Engineer: The target is a DUF192 domain-containing protein from the Microgenomates group, possibly a single domain of it: MGRETSVVRVGQKVIEVEVARTQQEHERGLSKRMKLPPENGMFFVFTDRGQYSFWMKDMMFPLDFIWIDGDKVVEITQDVPFPETGKNITTVTPAMPIDKVIEVNGGFINSANIHIGDKFEVLN

The starting nanobody, numbered sequentially along its chain, is: EVQLVESGGGLVQAGGSLGLSCSASGLSVSRYLMGWYRQAPGKQREFVARIWHDGTINYADTVKGRFTISRDNAKNTVYLQMNSLKPEDTAVYYCSSRVRGSVEYWGQGTLVTVSS

Analyst: All structures and binding effects here are computed predictions, not lab measurements.

Engineer: The first step is G101->A, in the binder's CDR3. What happens?

Analyst: It comes out far behind the starting design in the prediction. G101 makes a backbone-to-backbone hydrogen bond with target S53, and with alanine the model finds no reliable binding position. So close an approach may leave no room for even a methyl group.

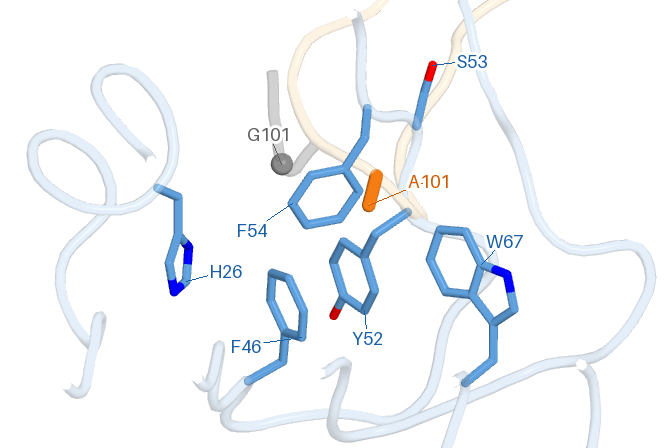
G101->A laid onto the earlier pose near target Y52, S53 and F54, with the old side chain gray, the new one orange and target residues blue. Throughout, dashed lines are the polar contacts of just the one model drawn; only those that persist from model to model count as bonds in the text.

Engineer: What about E104->Q, further along CDR3?

Analyst: It ranks far lower, with no dependable placement. E104 only grazes target Q51, S53 and T93, so its contacts don't explain the drop. Glutamine keeps the shape but removes the charge, which may matter here.

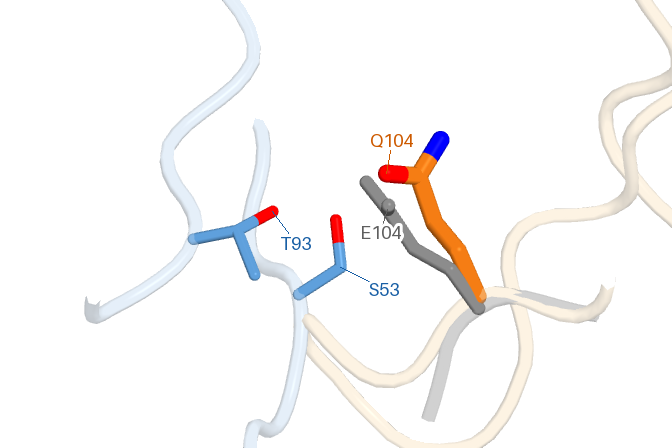
E104->Q laid onto the earlier pose, beside target S53 and T93.

Engineer: And S102->A in the same loop?

Analyst: By the model, that is much less likely to bind. S102 also pairs its backbone with that of target S53. Alanine could in principle do the same, yet its docking is uncertain. Perhaps the serine hydroxyl helps hold the loop in shape.

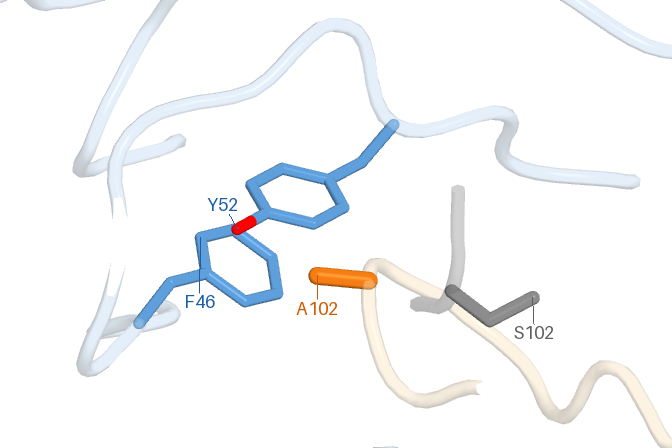
S102->A near target F46 and Y52.

Engineer: Suppose position 101 takes an aromatic ring, G101->F.

Analyst: The variant is far inferior by the score. Where glycine bonds to the backbone of target S53, phenylalanine yields no trustworthy complex. That fits a site with no space for a side chain.

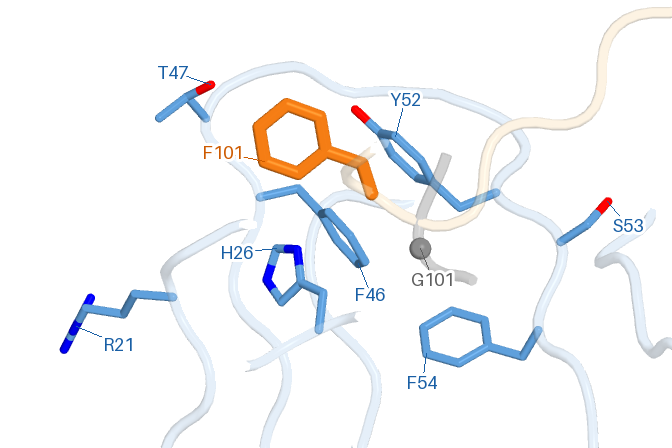
G101->F with target H26, F46, Y52, S53 and F54.

Engineer: How does a flexible, charged residue do there, G101->R?

Analyst: It also falls far behind in the prediction, with no settled arrangement to replace glycine's bond to target S53. Small, aromatic and charged replacements all fare alike, which suggests the loop needs glycine's size or its backbone freedom.

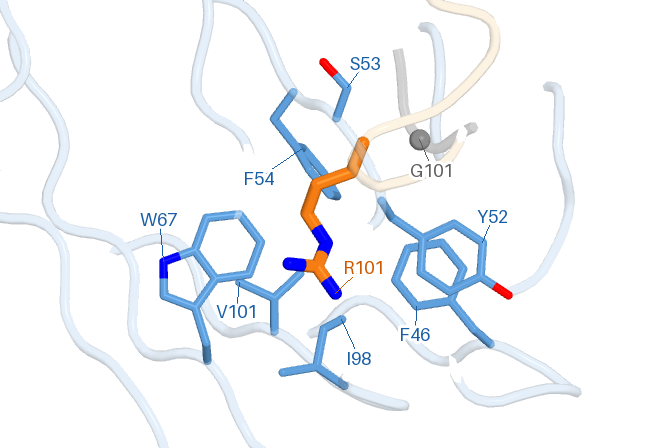
G101->R laid onto the earlier pose, among target F46, Y52, S53 and F54.

Engineer: Next is V103->D, still in CDR3.

Analyst: Predicted binding is much weaker. V103 rests against target Y52, and the aspartate version cannot be placed with confidence. A carboxylate is probably a poor substitute for a nonpolar group beside that ring. The starting design remains the baseline.

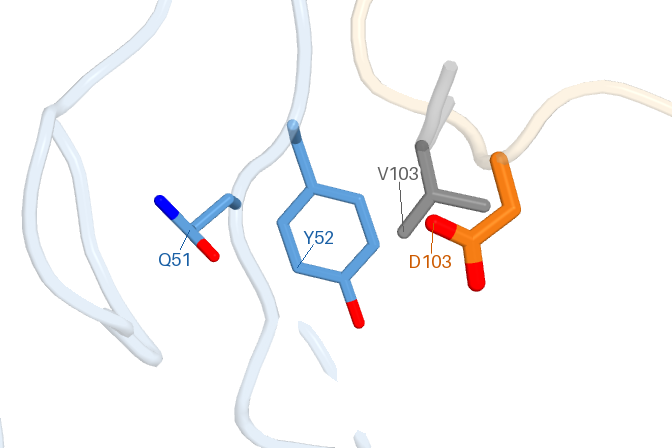
V103->D beside target Q51 and Y52.

Engineer: What does V99->L do in that loop?

Analyst: It comes out far ahead in the prediction and becomes the baseline. V99 lies against target E27, while leucine reaches both E27 and Q23, on the same helix. The longer side chain plausibly covers more of their nonpolar stems. Elsewhere, binder N58 meets target N88 and binder S102 gains a hydrogen bond to Q23, though binder R98 stops leaning on target T91.

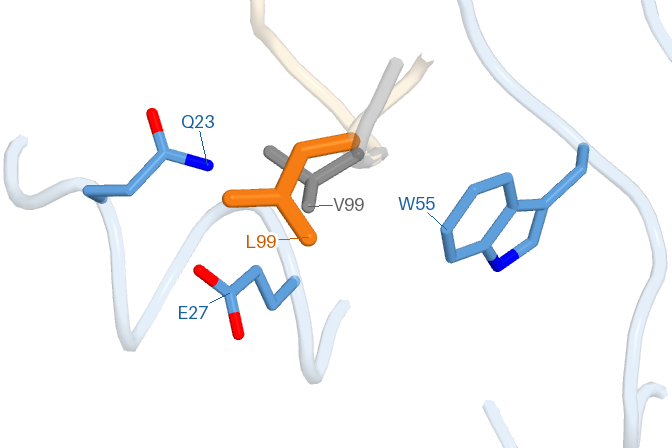
V99->L with target Q23, E27 and W55.

Engineer: With L99 in place, how does its neighbor's swap, R98->Y, fare?

Analyst: It ranks about level, so the baseline stays. In this baseline, R98 hydrogen-bonds to target T91. Tyrosine lies against target S53, F54, W55 and T91, and hydrogen-bonds to T93 and the backbones of F54 and V92. Binder H53 also picks up W55, and binder E104 bonds to S53. But binder N58 loses target N88 and L99 loses Q23, so gains and losses may cancel.

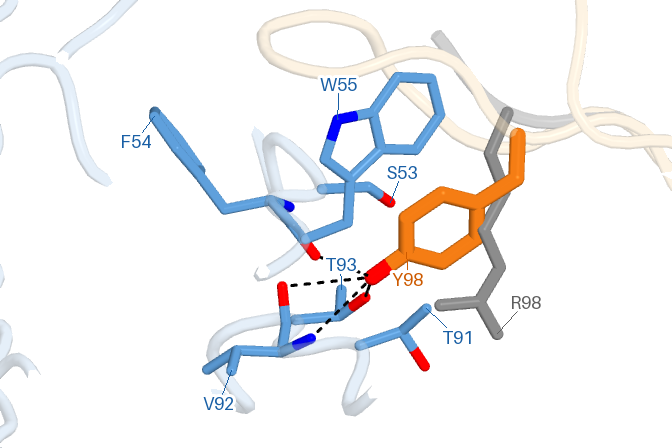
R98->Y with target S53, F54, W55, T91, V92 and T93.

Engineer: Over in CDR2, what about W52->V?

Analyst: The model makes it much less likely to bind. Binder W52 sits against target W55, K57 and I89, and with valine no convincing pose emerges. A short, branched side chain probably cannot span that patch as a broad ring does.

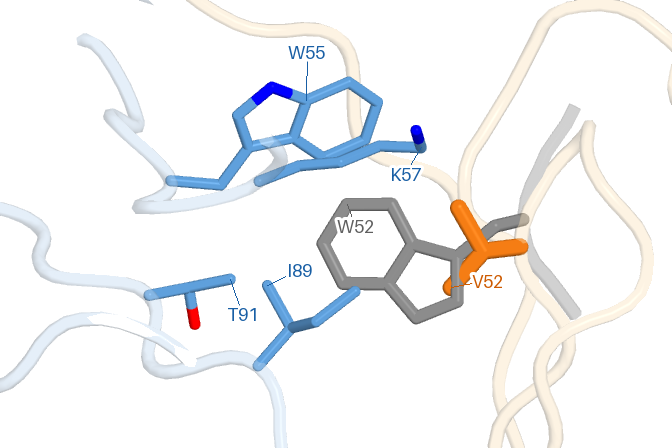
W52->V with target W55, K57, I89 and T91.

Engineer: And R31->T, in CDR1?

Analyst: That ranks lower. In the baseline, R31 forms a salt bridge with target E27, whereas threonine, short and uncharged, keeps no lasting contact. Binder S102 also loses its bond to target Q23. The missing charge pair is the likeliest cost.

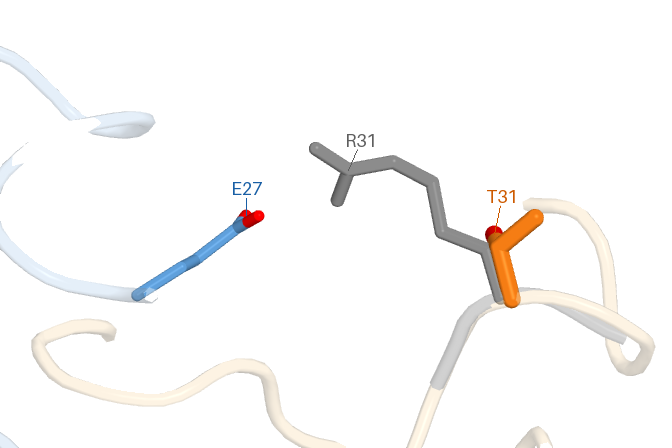
R31->T near target E27.

Engineer: Back in CDR3, what follows from R100->Y?

Analyst: It is predicted to bind far more weakly. R100 forms a salt bridge with target E103, hydrogen-bonds to the backbones of H26 and W55, and lies along E27, F54 and W55, while its own backbone bonds to Q23. The tyrosine variant has no reliable pose. A ring can offer packing, but it lacks the charge and spread of hydrogen-bond donors that this site seems to need.

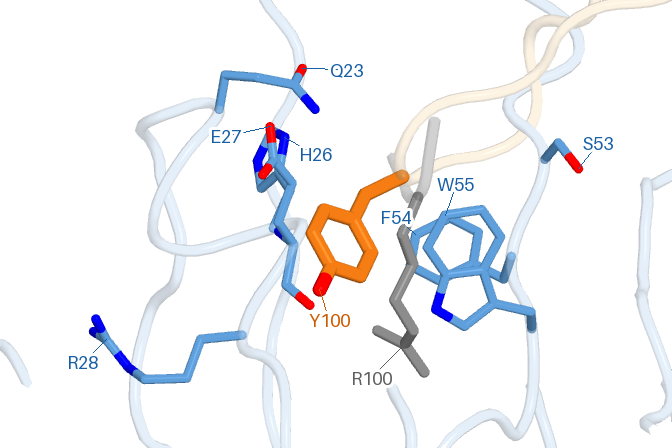
R100->Y laid onto the earlier pose, among target Q23, H26, E27, F54 and W55.

Engineer: What if V103->D is made on the baseline that carries L99?

Analyst: It comes out behind in the prediction, by a smaller margin than before. This time the complex holds together, but aspartate only brushes target Y52, where valine sits snugly. Binder E104 gains a hydrogen bond to target S53, and S102 loses its bond to Q23. L99 may cushion the swap, but valine is preferred in both settings.

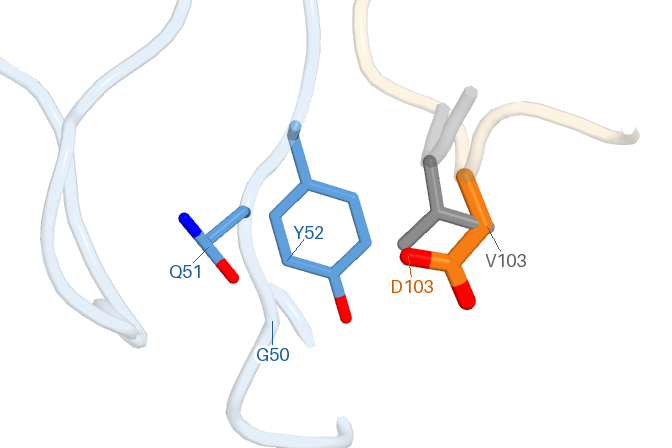
V103->D beside target G50, Q51 and Y52.

Engineer: Then E104->Y?

Analyst: By the score, it is far inferior. In this baseline, E104 touches target S53 and T93 and hydrogen-bonds to T93. With tyrosine, the binder's placement is uncertain. Since glutamine also ranks far lower, bulk alone is an unlikely explanation, and the carboxylate may be what suits these hydroxyl-bearing neighbors.

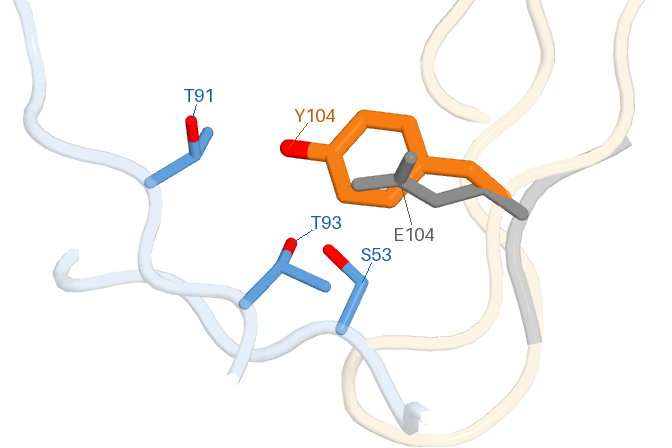
E104->Y laid onto the earlier pose, near target S53, T91 and T93.

Engineer: How does W52->F do in CDR2?

Analyst: It is predicted to bind more tightly, and the baseline now carries F52 with L99. Phenylalanine touches the same target residues as tryptophan: W55, K57 and I89. Binder N58 gains a hydrogen bond to the backbone of I89, and the backbone of binder Y59 bonds to target N88, while S102 loses its bond to Q23. The smaller ring may let CDR2 settle closer to the target loop holding N88 and I89.

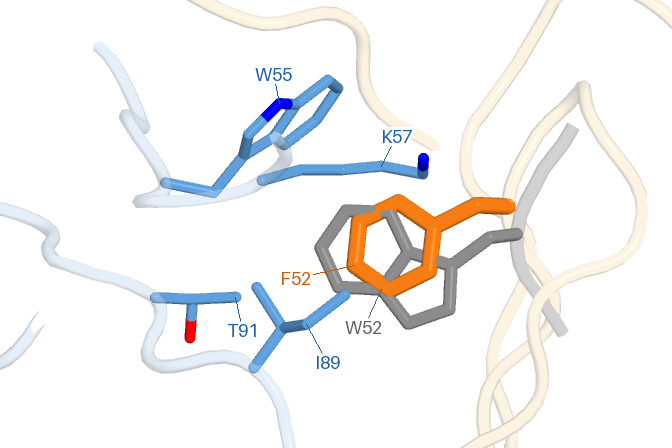
W52->F with target W55, K57, I89 and T91.

Engineer: From there, what about F52->M?

Analyst: It ranks far lower. The ring's contacts with target W55, K57 and I89 give way to a complex the model cannot pin down. Methionine is hydrophobic but flexible, so a flat, rigid surface seems to matter.

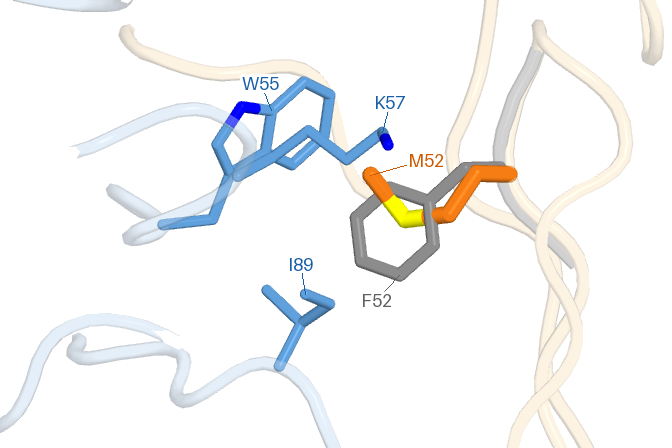
F52->M with target W55, K57 and I89.

Engineer: And R100->L, in CDR3?

Analyst: That is much less likely to bind, by the model, and has no dependable pose. Leucine might mimic the arginine stem along target F54 and W55. It cannot supply the salt bridge to target E103 or the side-chain bonds to the H26 and W55 backbones, which probably accounts for the drop.

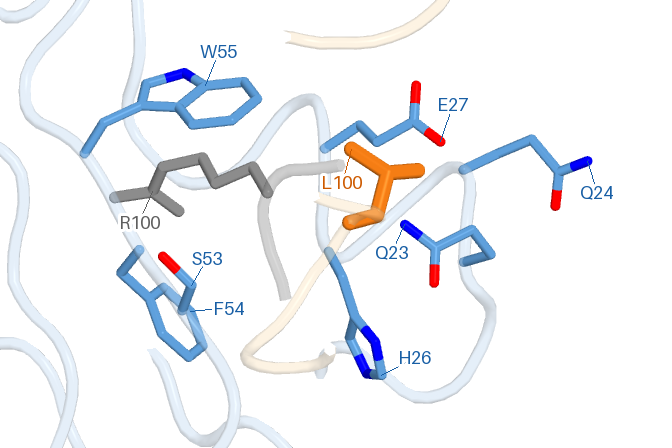
R100->L laid onto the earlier pose, among target Q23, H26, E27, F54 and W55.

Engineer: What does R98->F give?

Analyst: It is superior by the score and joins F52 and L99 in the baseline. R98, in the F52 design, touches and hydrogen-bonds to target S53. Phenylalanine gives up that bond but spreads across target S53, F54, W55 and T91, and binder E104 gains a hydrogen bond to S53. This partly aromatic surface appears to suit a ring. Tyrosine covers it too and only draws level, but on a different baseline, so we cannot single out its hydroxyl as the reason.

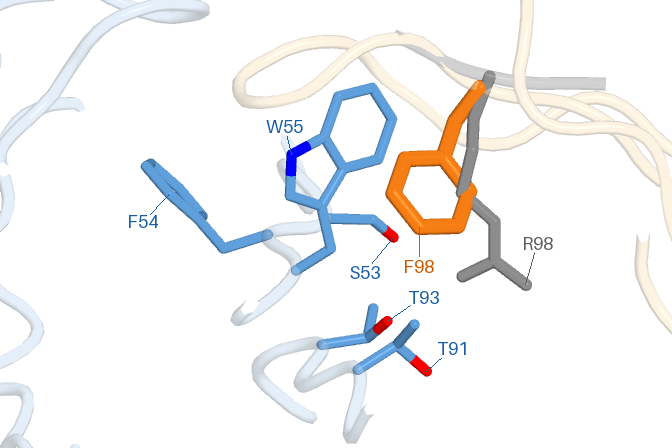
R98->F with target S53, F54, W55, T91 and T93.

Engineer: How about the same residue two places along, R100->F?

Analyst: The prediction puts it far behind, with no credible docking. Arginine touches target F54 and W55 here, but it also pairs with target E103 and bonds to the H26 and W55 backbones. As with tyrosine and leucine, packing apparently cannot replace those polar links.

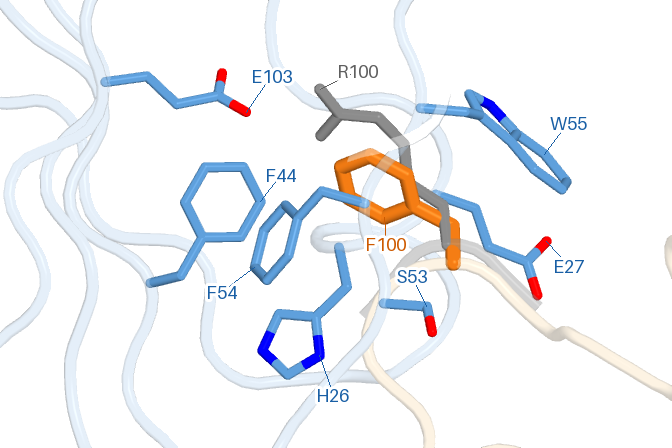
R100->F with target H26, E27, F54, W55 and E103.

Engineer: And F52->L, in CDR2?

Analyst: Its predicted binding is far weaker. Leucine keeps contact with target K57 but loses W55 and I89. Together with valine and methionine, it suggests that this patch calls for an aromatic ring.

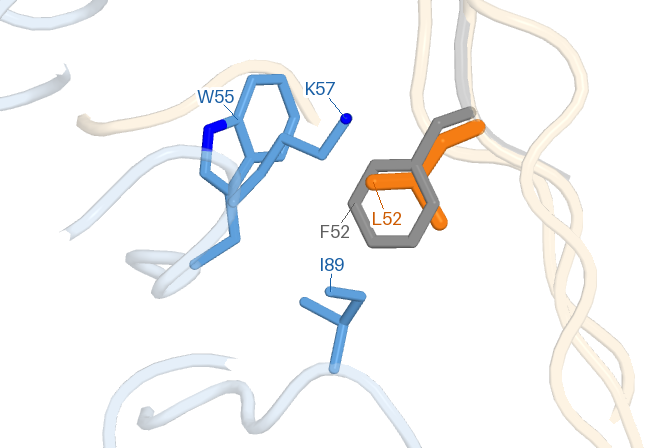
F52->L with target W55, K57 and I89.

Engineer: Which design stands best overall?

Analyst: The one carrying W52->F, R98->F and V99->L ranks far higher than the start, and its interface is modelled with confidence. Its sequence is: EVQLVESGGGLVQAGGSLGLSCSASGLSVSRYLMGWYRQAPGKQREFVARIFHDGTINYADTVKGRFTISRDNAKNTVYLQMNSLKPEDTAVYYCSSFLRGSVEYWGQGTLVTVSS

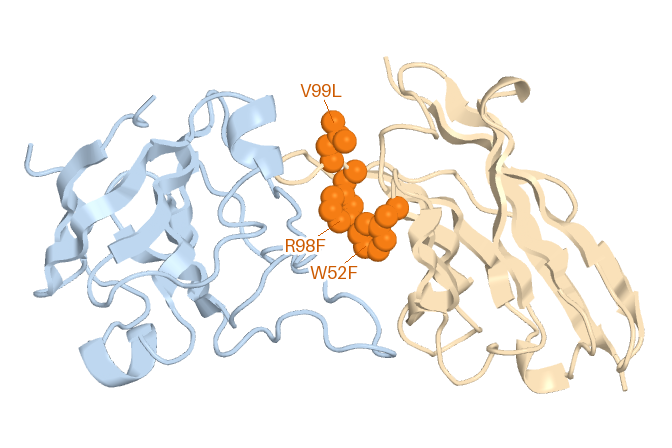
The whole final complex, with the target pale blue, the binder pale orange and the side chains that differ from the start as orange spheres.

Engineer: So what does this target want from a binder?

Analyst: The predictions favor a CDR3 that pairs its backbone with target S53 through G101 and S102, anchored by R100 reaching target E103. Around that core they favor nonpolar side chains: F98 across target S53, F54, W55 and T91, L99 against target Q23 and E27, and V103 on target Y52. Binder E104 does best as glutamate, bonding to S53.

Outside CDR3, they favor an aromatic at binder position 52, phenylalanine over tryptophan, against target W55, K57 and I89, and R31 opposite target E27. Binder L33, R50, D54, N58 and Y59 also make contacts, but no step tests them.

The swaps to avoid, by the model, are adding a side chain at 101, removing the hydroxyl at 102, putting aspartate at 103, using a non-aromatic residue at 52, and removing the charge at 31, 100 or 104.